The target was a cupin type-2 domain-containing protein from an unclassified Microbacterium, possibly just one domain of the full protein. The site of interest was a stretch of its beta strands and the neighboring loops, with a mix of hydrophobic, polar and charged side chains.

Target sequence: MTTDSSRLIAAGTRDLEEQNPFREGRIAPAKAMDGPGFKLRHLAFDAGVVMREHSAPVPLLLHVASGRVLLRIDDAEHELLPGAVFYIAPKVPHEVEASEPSRLLLTLIG

The starting design was a helical minibinder of 65 residues: MKRSELKKIIKKVFKEHGESEEAFRKFANRILIELDEGFLKKGKKEPTEKEVENYTDAYIVLFVR

Here is the predicted structure of the unmutated complex.
């Protein structure tokens, strides 16, 4: 099915919750789709969970689907709410902390 | 936690995901660098085994699979 011309991955946050339920005290990672020239990943953070400083080898679009996260990058802190979209260049270190249960969609390009 | 102990935990998680020894060798050093940058090098508390497992689990889904 990865050869389809189109695919509905999730129609809204209810689908995201069904596909990747929160796990207590941790990040629940899921593969949403591998496409031509991109990978879409879904991270579900329980409240208070932190993904400690890391970087991606490719350009990254970080989309907040639900909840509230703090993104720490380039010695700055950004509060990201549902609908937020943040671009991160390759190899730029960043850290993400969920202040409440939060869902991120990450598009890795390349 | 010593670098050799971190590597054992990472290998265990790769095994649990059904990843090959080759995949582990390809990504293990990158994961160790990220753990150093995130936990060890910046004067932060050393990670617990569970934190290393959780990070590696996410890493595999994000970048390996």

All structures were computed, as was every call on whether a mutation helped, hurt or left binding alone; nothing was measured. Each round mutated the working design, meaning the best binder up to that point.

## Round 1: helices 2 and 3

Binder Glu34 went to Val and Glu37 to Gln in helix 2, with Val61 to Phe and Leu62 to Phe in helix 3. The starting design had no reliable docking position, so the old residues had no assignable contacts. The variant was predicted to bind the target worse. It also lacked a dependable pose, leaving no contacts to explain the drop, and it was set aside.

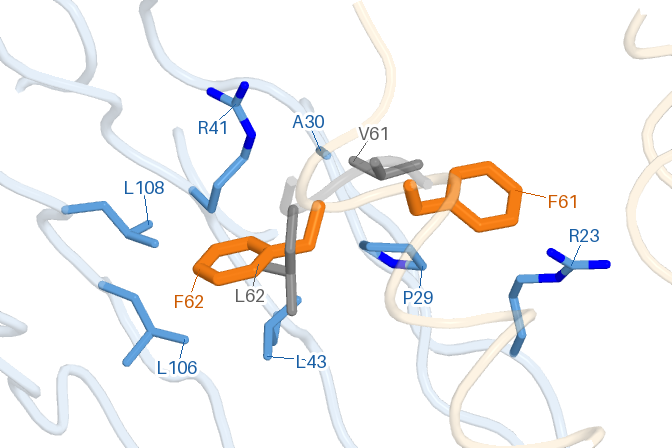
Binder Leu62 to Phe and Val61 to Phe with target Pro29, Arg41, Leu43 and Leu106, showing old side chains in gray, new ones in orange and target residues in blue. The close-ups each come from a single predicted structure, whose polar contacts are dashed; the text goes by what most predictions agree on, which may be fewer bonds.

## Round 2: loop position 44

Binder Lys44 to Ala removed a long, positive loop side chain with no known partner. Predicted affinity held about level. The placement remained uncertain, and the lysine stayed.

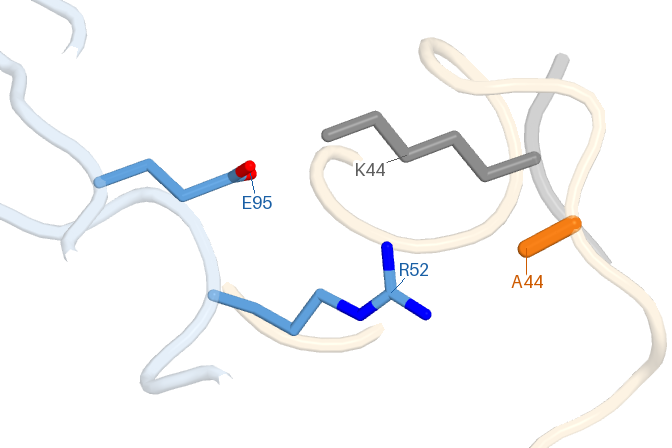
Binder Lys44 to Ala, with target Arg52 and Glu95.

## Round 3: the loop and helix 3

Binder Lys44 to Tyr was combined with Ala58 to Leu, Leu62 to Phe and Phe63 to Val in helix 3, all positions without established contacts. This variant was modelled as roughly as effective a binder as the working design. Redistributing hydrophobic bulk this way produced no convincing complex, and none of the mutations was kept.

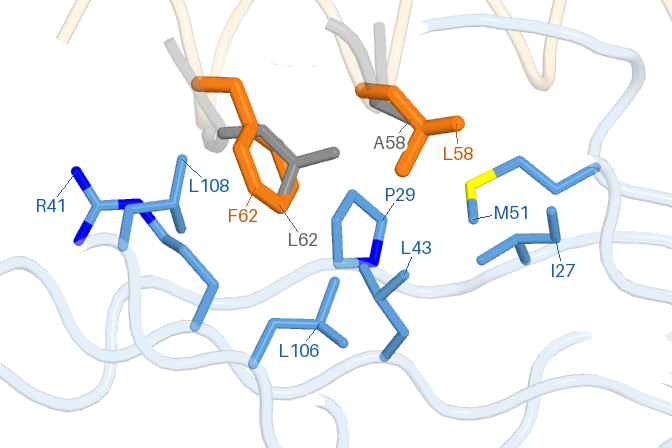
Binder Leu62 to Phe and Ala58 to Leu, with target Ile27, Pro29, Leu43, Met51 and Leu106.

## Round 4: position 54

Binder Asn54 to Ser shortened a polar side chain in helix 3, whose contacts could not be assigned. The mutation had an essentially neutral influence on predicted binding. With no settled pose on either side, this said little about the position, and Asn54 remained.

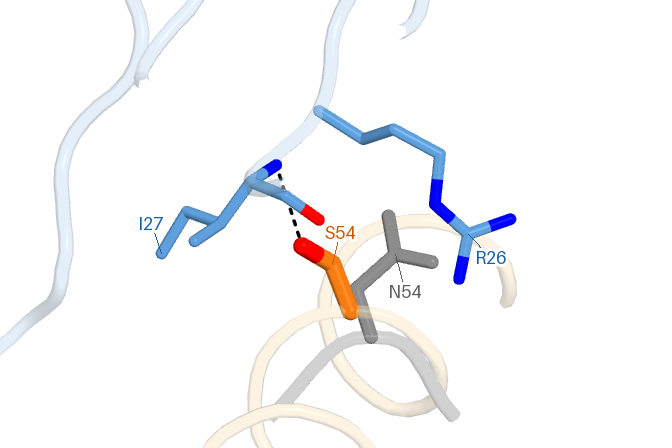
Binder Asn54 to Ser, with target Arg26 and Ile27.

## Round 5: position 57

Binder Asp57 to Met replaced an acid in helix 3, again without a known partner, with a flexible hydrophobic chain. The complex was computed to hold together about as tightly as before. No trustworthy docking emerged, and the aspartate was retained.

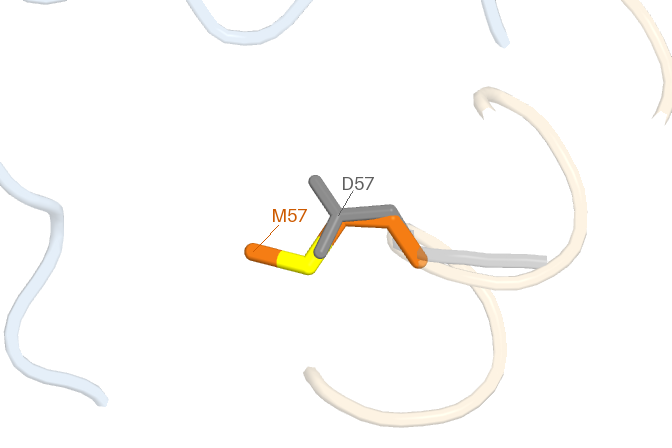
Binder Asp57 to Met, with the old binder laid onto the new pose and no target residue close enough to draw.

## Round 6: position 39

Binder Phe39 to Trp enlarged an aromatic residue in helix 2 that had no defined contact. The modelled complex appeared about as stable as the working design's. The larger ring did not fix the binder in place and was not adopted.

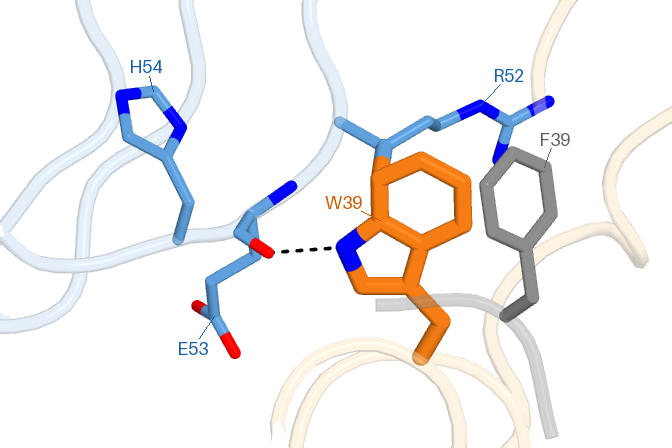
Binder Phe39 to Trp, with target Arg52, Glu53 and His54.

## Round 7: position 37

Binder Glu37 to Val exchanged a negative charge in helix 2 for a branched hydrophobe; what the glutamate touched was unresolved. The variant probably bound about equally well, going by the prediction. Its orientation was still undetermined, and the working design did not change.

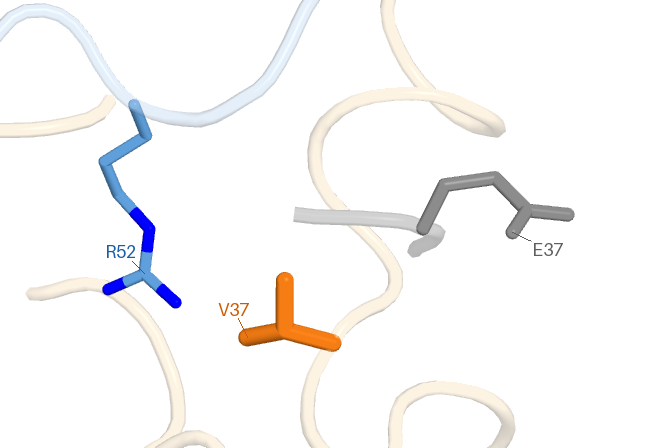
Binder Glu37 to Val near target Arg52, with the old binder laid onto the new pose.

## Round 8: two pairs of helix positions

Binder Gly38 to Ile and Phe39 to Tyr in helix 2 came with Tyr55 to Ile and Ala58 to Val in helix 3. None of the originals had a reliable partner. Computed affinity stayed about where it was. The binder again found no definite seat, and the set was dropped.

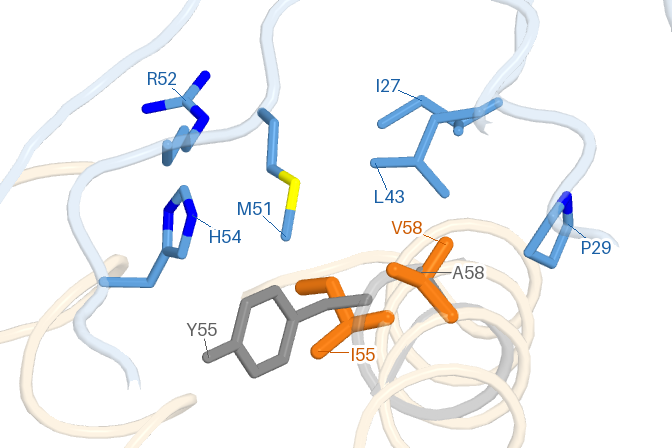
Binder Ala58 to Val and Tyr55 to Ile, with target Ile27, Pro29, Met51, Arg52 and His54.

## Round 9: position 55

Binder Tyr55 to Trp swapped a phenol in helix 3, with no assignable contacts, for an indole. The variant was predicted to be a far stronger binder and became the working design.

There was now a well-defined pose. Trp55 lay against target Met51, Arg52 and His54 and hydrogen-bonded to the backbone of Arg52. An indole offers a broad packing surface and an NH donor in one rigid unit, which plausibly anchored the binder. Tyrosine has a smaller ring and a differently placed donor, while the isoleucine in round 8 had neither feature.

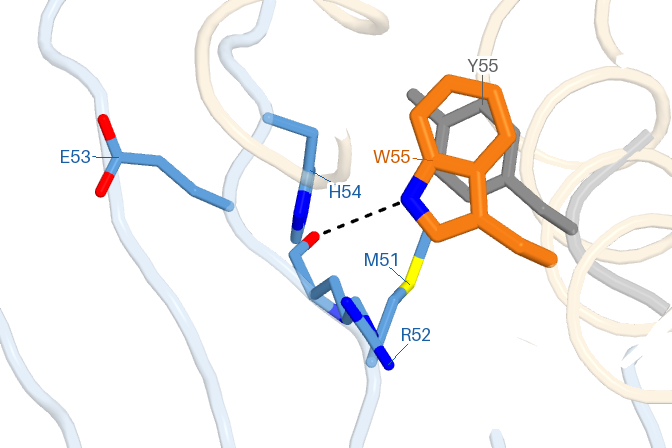
Binder Tyr55 to Trp, with target Met51, Arg52, Glu53 and His54.

## Round 10: position 54 again

Binder Asn54 to Gln lengthened by one methylene a residue that rested against target Arg26 and hydrogen-bonded to it. The mutation strongly disfavored binding in the model and was rejected. The defined pose was lost altogether, suggesting that the amide needed asparagine's particular reach. Serine had looked harmless in round 4, but there had been no established interface to disrupt then.

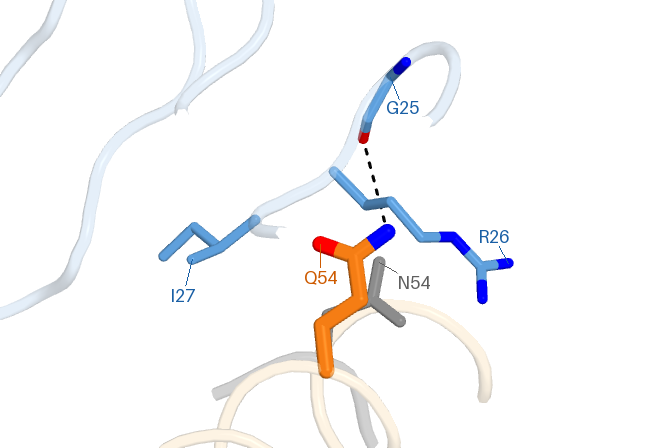
Binder Asn54 to Gln, with target Gly25, Arg26 and Ile27.

## Round 11: the C-terminal residue

Binder Arg65 to Trp changed the chain's terminal residue, whose backbone hydrogen-bonded to target Arg41. The complex was predicted to be less tight, so the arginine stayed.

Trp65 packed against target Pro29, Ala30, Lys31 and Arg41, with backbone hydrogen bonds to Lys39 and Arg41, but the pose shifted. Binder Glu16 and Lys50 picked up target Arg26, and binder His17 met target Pro29. Meanwhile binder Arg30 left target Pro57, and binder Glu34 lost its contact with target His54 and its hydrogen bond to the Ser55 backbone. Accommodating the big ring apparently cost more elsewhere than it gained locally.

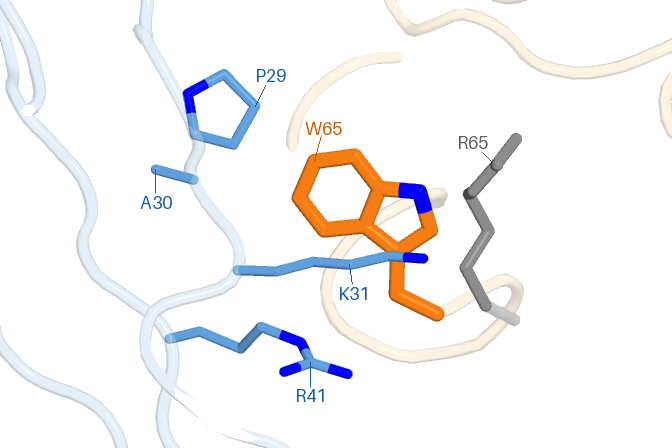
Binder Arg65 to Trp, with target Pro29, Ala30, Lys31 and Arg41.

## Round 12: position 37 again

Binder Glu37 to Asn altered a residue that pressed against target Glu53, putting two negative charges close together. The modelled complex appeared more stable, and the mutation was carried forward.

Asn37 only grazed target Glu53. Binder Asp57 gained contact with target Pro29, while binder Lys44 lost a salt bridge to target Glu95. Relief of charge repulsion was the likely benefit. Gln and Val had also removed this charge in rounds 1 and 7 without a gain, but in binders with no settled pose.

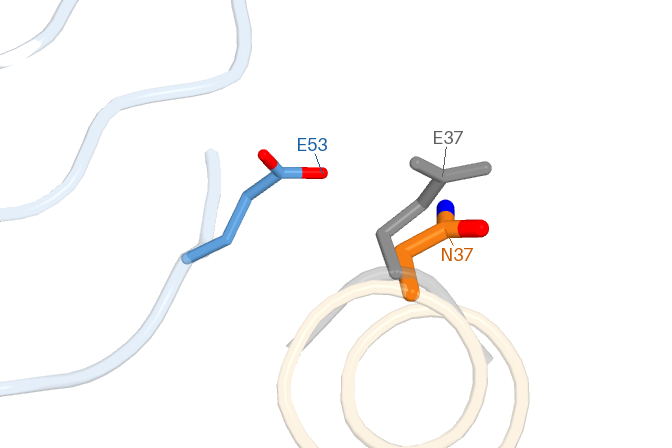
Binder Glu37 to Asn, with target Glu53.

## Round 13: position 39 again

Binder Phe39 to Tyr added a hydroxyl to a ring that lay against target Arg52. The variant was predicted to bind much worse and was discarded.

Tyr39 still packed there, and binder Lys41 gained a salt bridge to target Glu53. However, target Arg52 lost hydrogen bonds from the backbone of binder Gly38 and Lys45, along with packing from binder Glu51. The hydroxyl may have disturbed the arginine's surroundings, though the contacts did not fully explain so large a drop. Earlier substitutions here had no docked interface to upset.

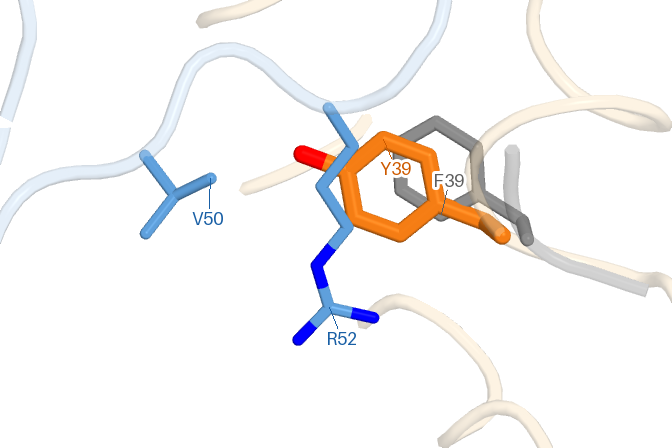
Binder Phe39 to Tyr, with target Val50 and Arg52.

## Round 14: the C-terminal residue again

Binder Arg65 to Leu replaced a residue whose backbone at this stage hydrogen-bonded to target Lys39 and Arg41. Predicted affinity increased, and the leucine joined the working design.

Leu65 merely brushed target Lys31, Asp34, Lys39 and Arg41. Binder Gly38 and Glu51 lost a backbone hydrogen bond and packing, respectively, with target Arg52, and binder Asp57 left target Pro29. New contacts therefore did not explain the gain. Removing a positive charge from a mostly basic patch may have helped; tryptophan did that too, but its bulk came with a shifted pose.

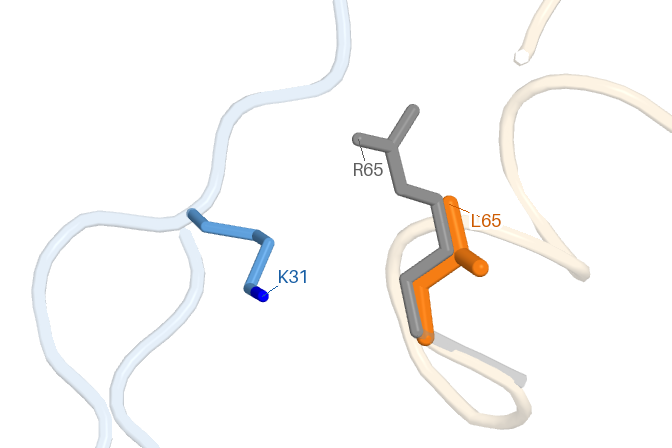
Binder Arg65 to Leu, with target Lys31.

## Round 15: four interface positions

The binder mutations were Glu34 to Ser, Glu51 to Gly, Asn54 to Ile and Phe63 to Leu. Glu34 had packed against target Ser55 and hydrogen-bonded to its side chain and backbone, and Glu51 had formed a salt bridge with target Arg52. Asn54 had leaned on target Arg26, while Phe63 covered target His54, Ala56, Pro57 and Leu108.

The variant was computed to be a far weaker binder and was not kept. It no longer docked reliably. Changing several polar partners and an aromatic contact at once probably removed too much support, but no single mutation could be blamed.

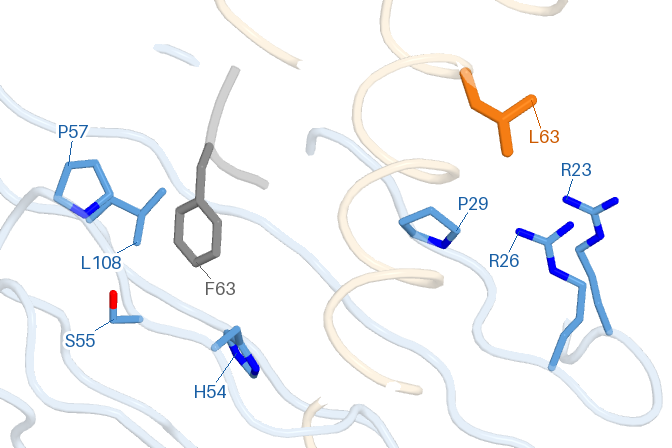
Binder Phe63 to Leu near target His54, Ser55, Pro57 and Leu108, with the variant laid onto the earlier design's pose.

## Round 16: all three helices

Binder Lys12 to Ser, Asp36 to Glu, Gly38 to Ala and Ala58 to Val were made together. The first two positions had no persistent target contact, Gly38 skimmed target Arg52 and Glu53, and Ala58 sat against target Ile27, Pro29 and Met51. The combination favored binding in the prediction, and all four were retained.

Ser12 and Glu36 still had no steady partner, and Ala38 made the same light touch. Val58 kept alanine's partners and also reached target Leu43. Binder Asn54 gained packing and a hydrogen bond to the backbone at target Ile27, while binder Glu34 and Leu62 lost packing on target Ser55 and Met51, respectively.

Valine may have filled the hydrophobic patch better, and alanine may have steadied helix 2, but neither was tested alone. Larger residues at 58 had brought no gain in the undocked combinations of rounds 3 and 8.

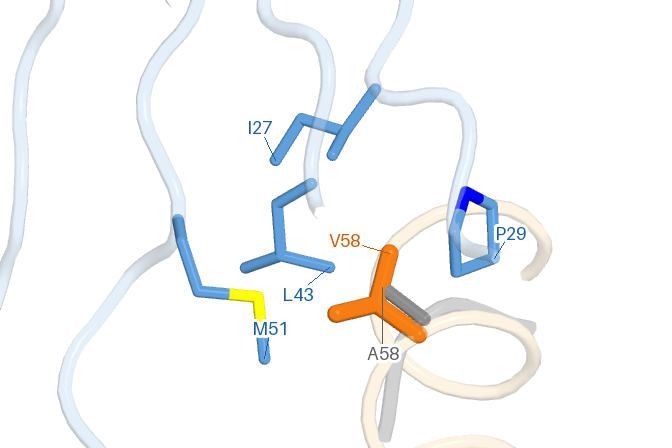
Binder Ala58 to Val, with target Ile27, Pro29, Leu43 and Met51.

## Round 17: position 63

Binder Phe63 to His put a smaller, more polar ring where phenylalanine had contacted target His54, Ala56, Pro57 and Leu108. The complex was predicted to bind less tightly, and Phe63 stayed. Histidine touched only target Ala56 and Pro57, suggesting that spanning this largely nonpolar surface took the larger hydrophobic ring.

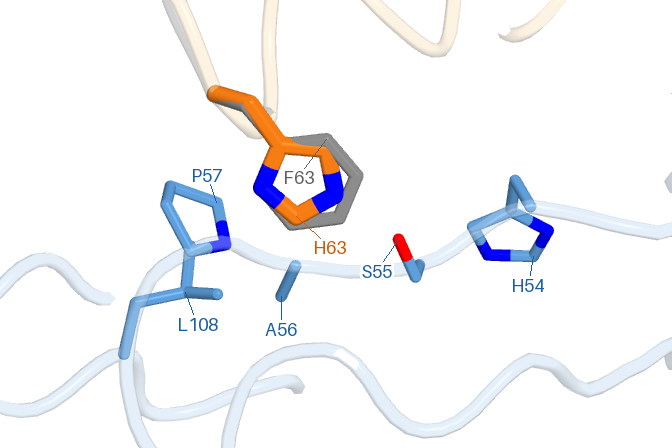
Binder Phe63 to His, with target His54, Ala56, Pro57 and Leu108.

## What the predictions favored

The best design came from round 16. It carried binder Lys12 to Ser, Asp36 to Glu, Glu37 to Asn, Gly38 to Ala, Tyr55 to Trp, Ala58 to Val and Arg65 to Leu, and was predicted to bind far better than the start, with a well-defined interface.

Final sequence: MKRSELKKIIKSVFKEHGESEEAFRKFANRILIELENAFLKKGKKEPTEKEVENWTDVYIVLFVL

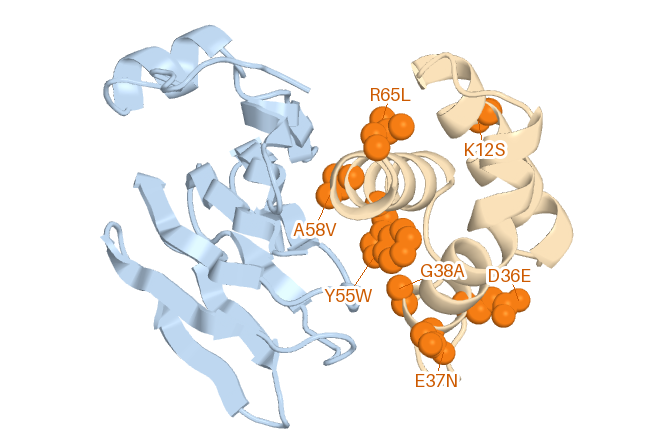
The whole final complex, with the target pale blue, the binder pale orange and side chains that differ from the start as orange spheres.

The predictions favored an interface carried mainly by binder helix 3, anchored by Trp55 against target Met51, Arg52 and His54. Hydrophobic side chains covered the adjoining strands: binder Val58 on target Ile27, Pro29, Leu43 and Met51, binder Val61 on target Pro29 and Ala30, and binder Leu62 on target Arg41, Leu43 and Leu106. Binder Tyr59 and Phe63 both met target His54, with Phe63 extending to Pro57 and Leu108.

Around that core, the models favored binder Asn54 beside target Arg26 and Ile27, and plain phenylalanine at binder 39 against target Arg52. Binder Glu51 paired with that arginine and binder Glu34 with target Ser55, although neither was mutated alone. A neutral residue suited binder 37, and leucine suited 65.

The predictions argued against an acid facing target Glu53 and, on the binder, a longer amide at 54, an added hydroxyl at 39, a small polar ring at 63 or a bulky tryptophan at the C-terminus.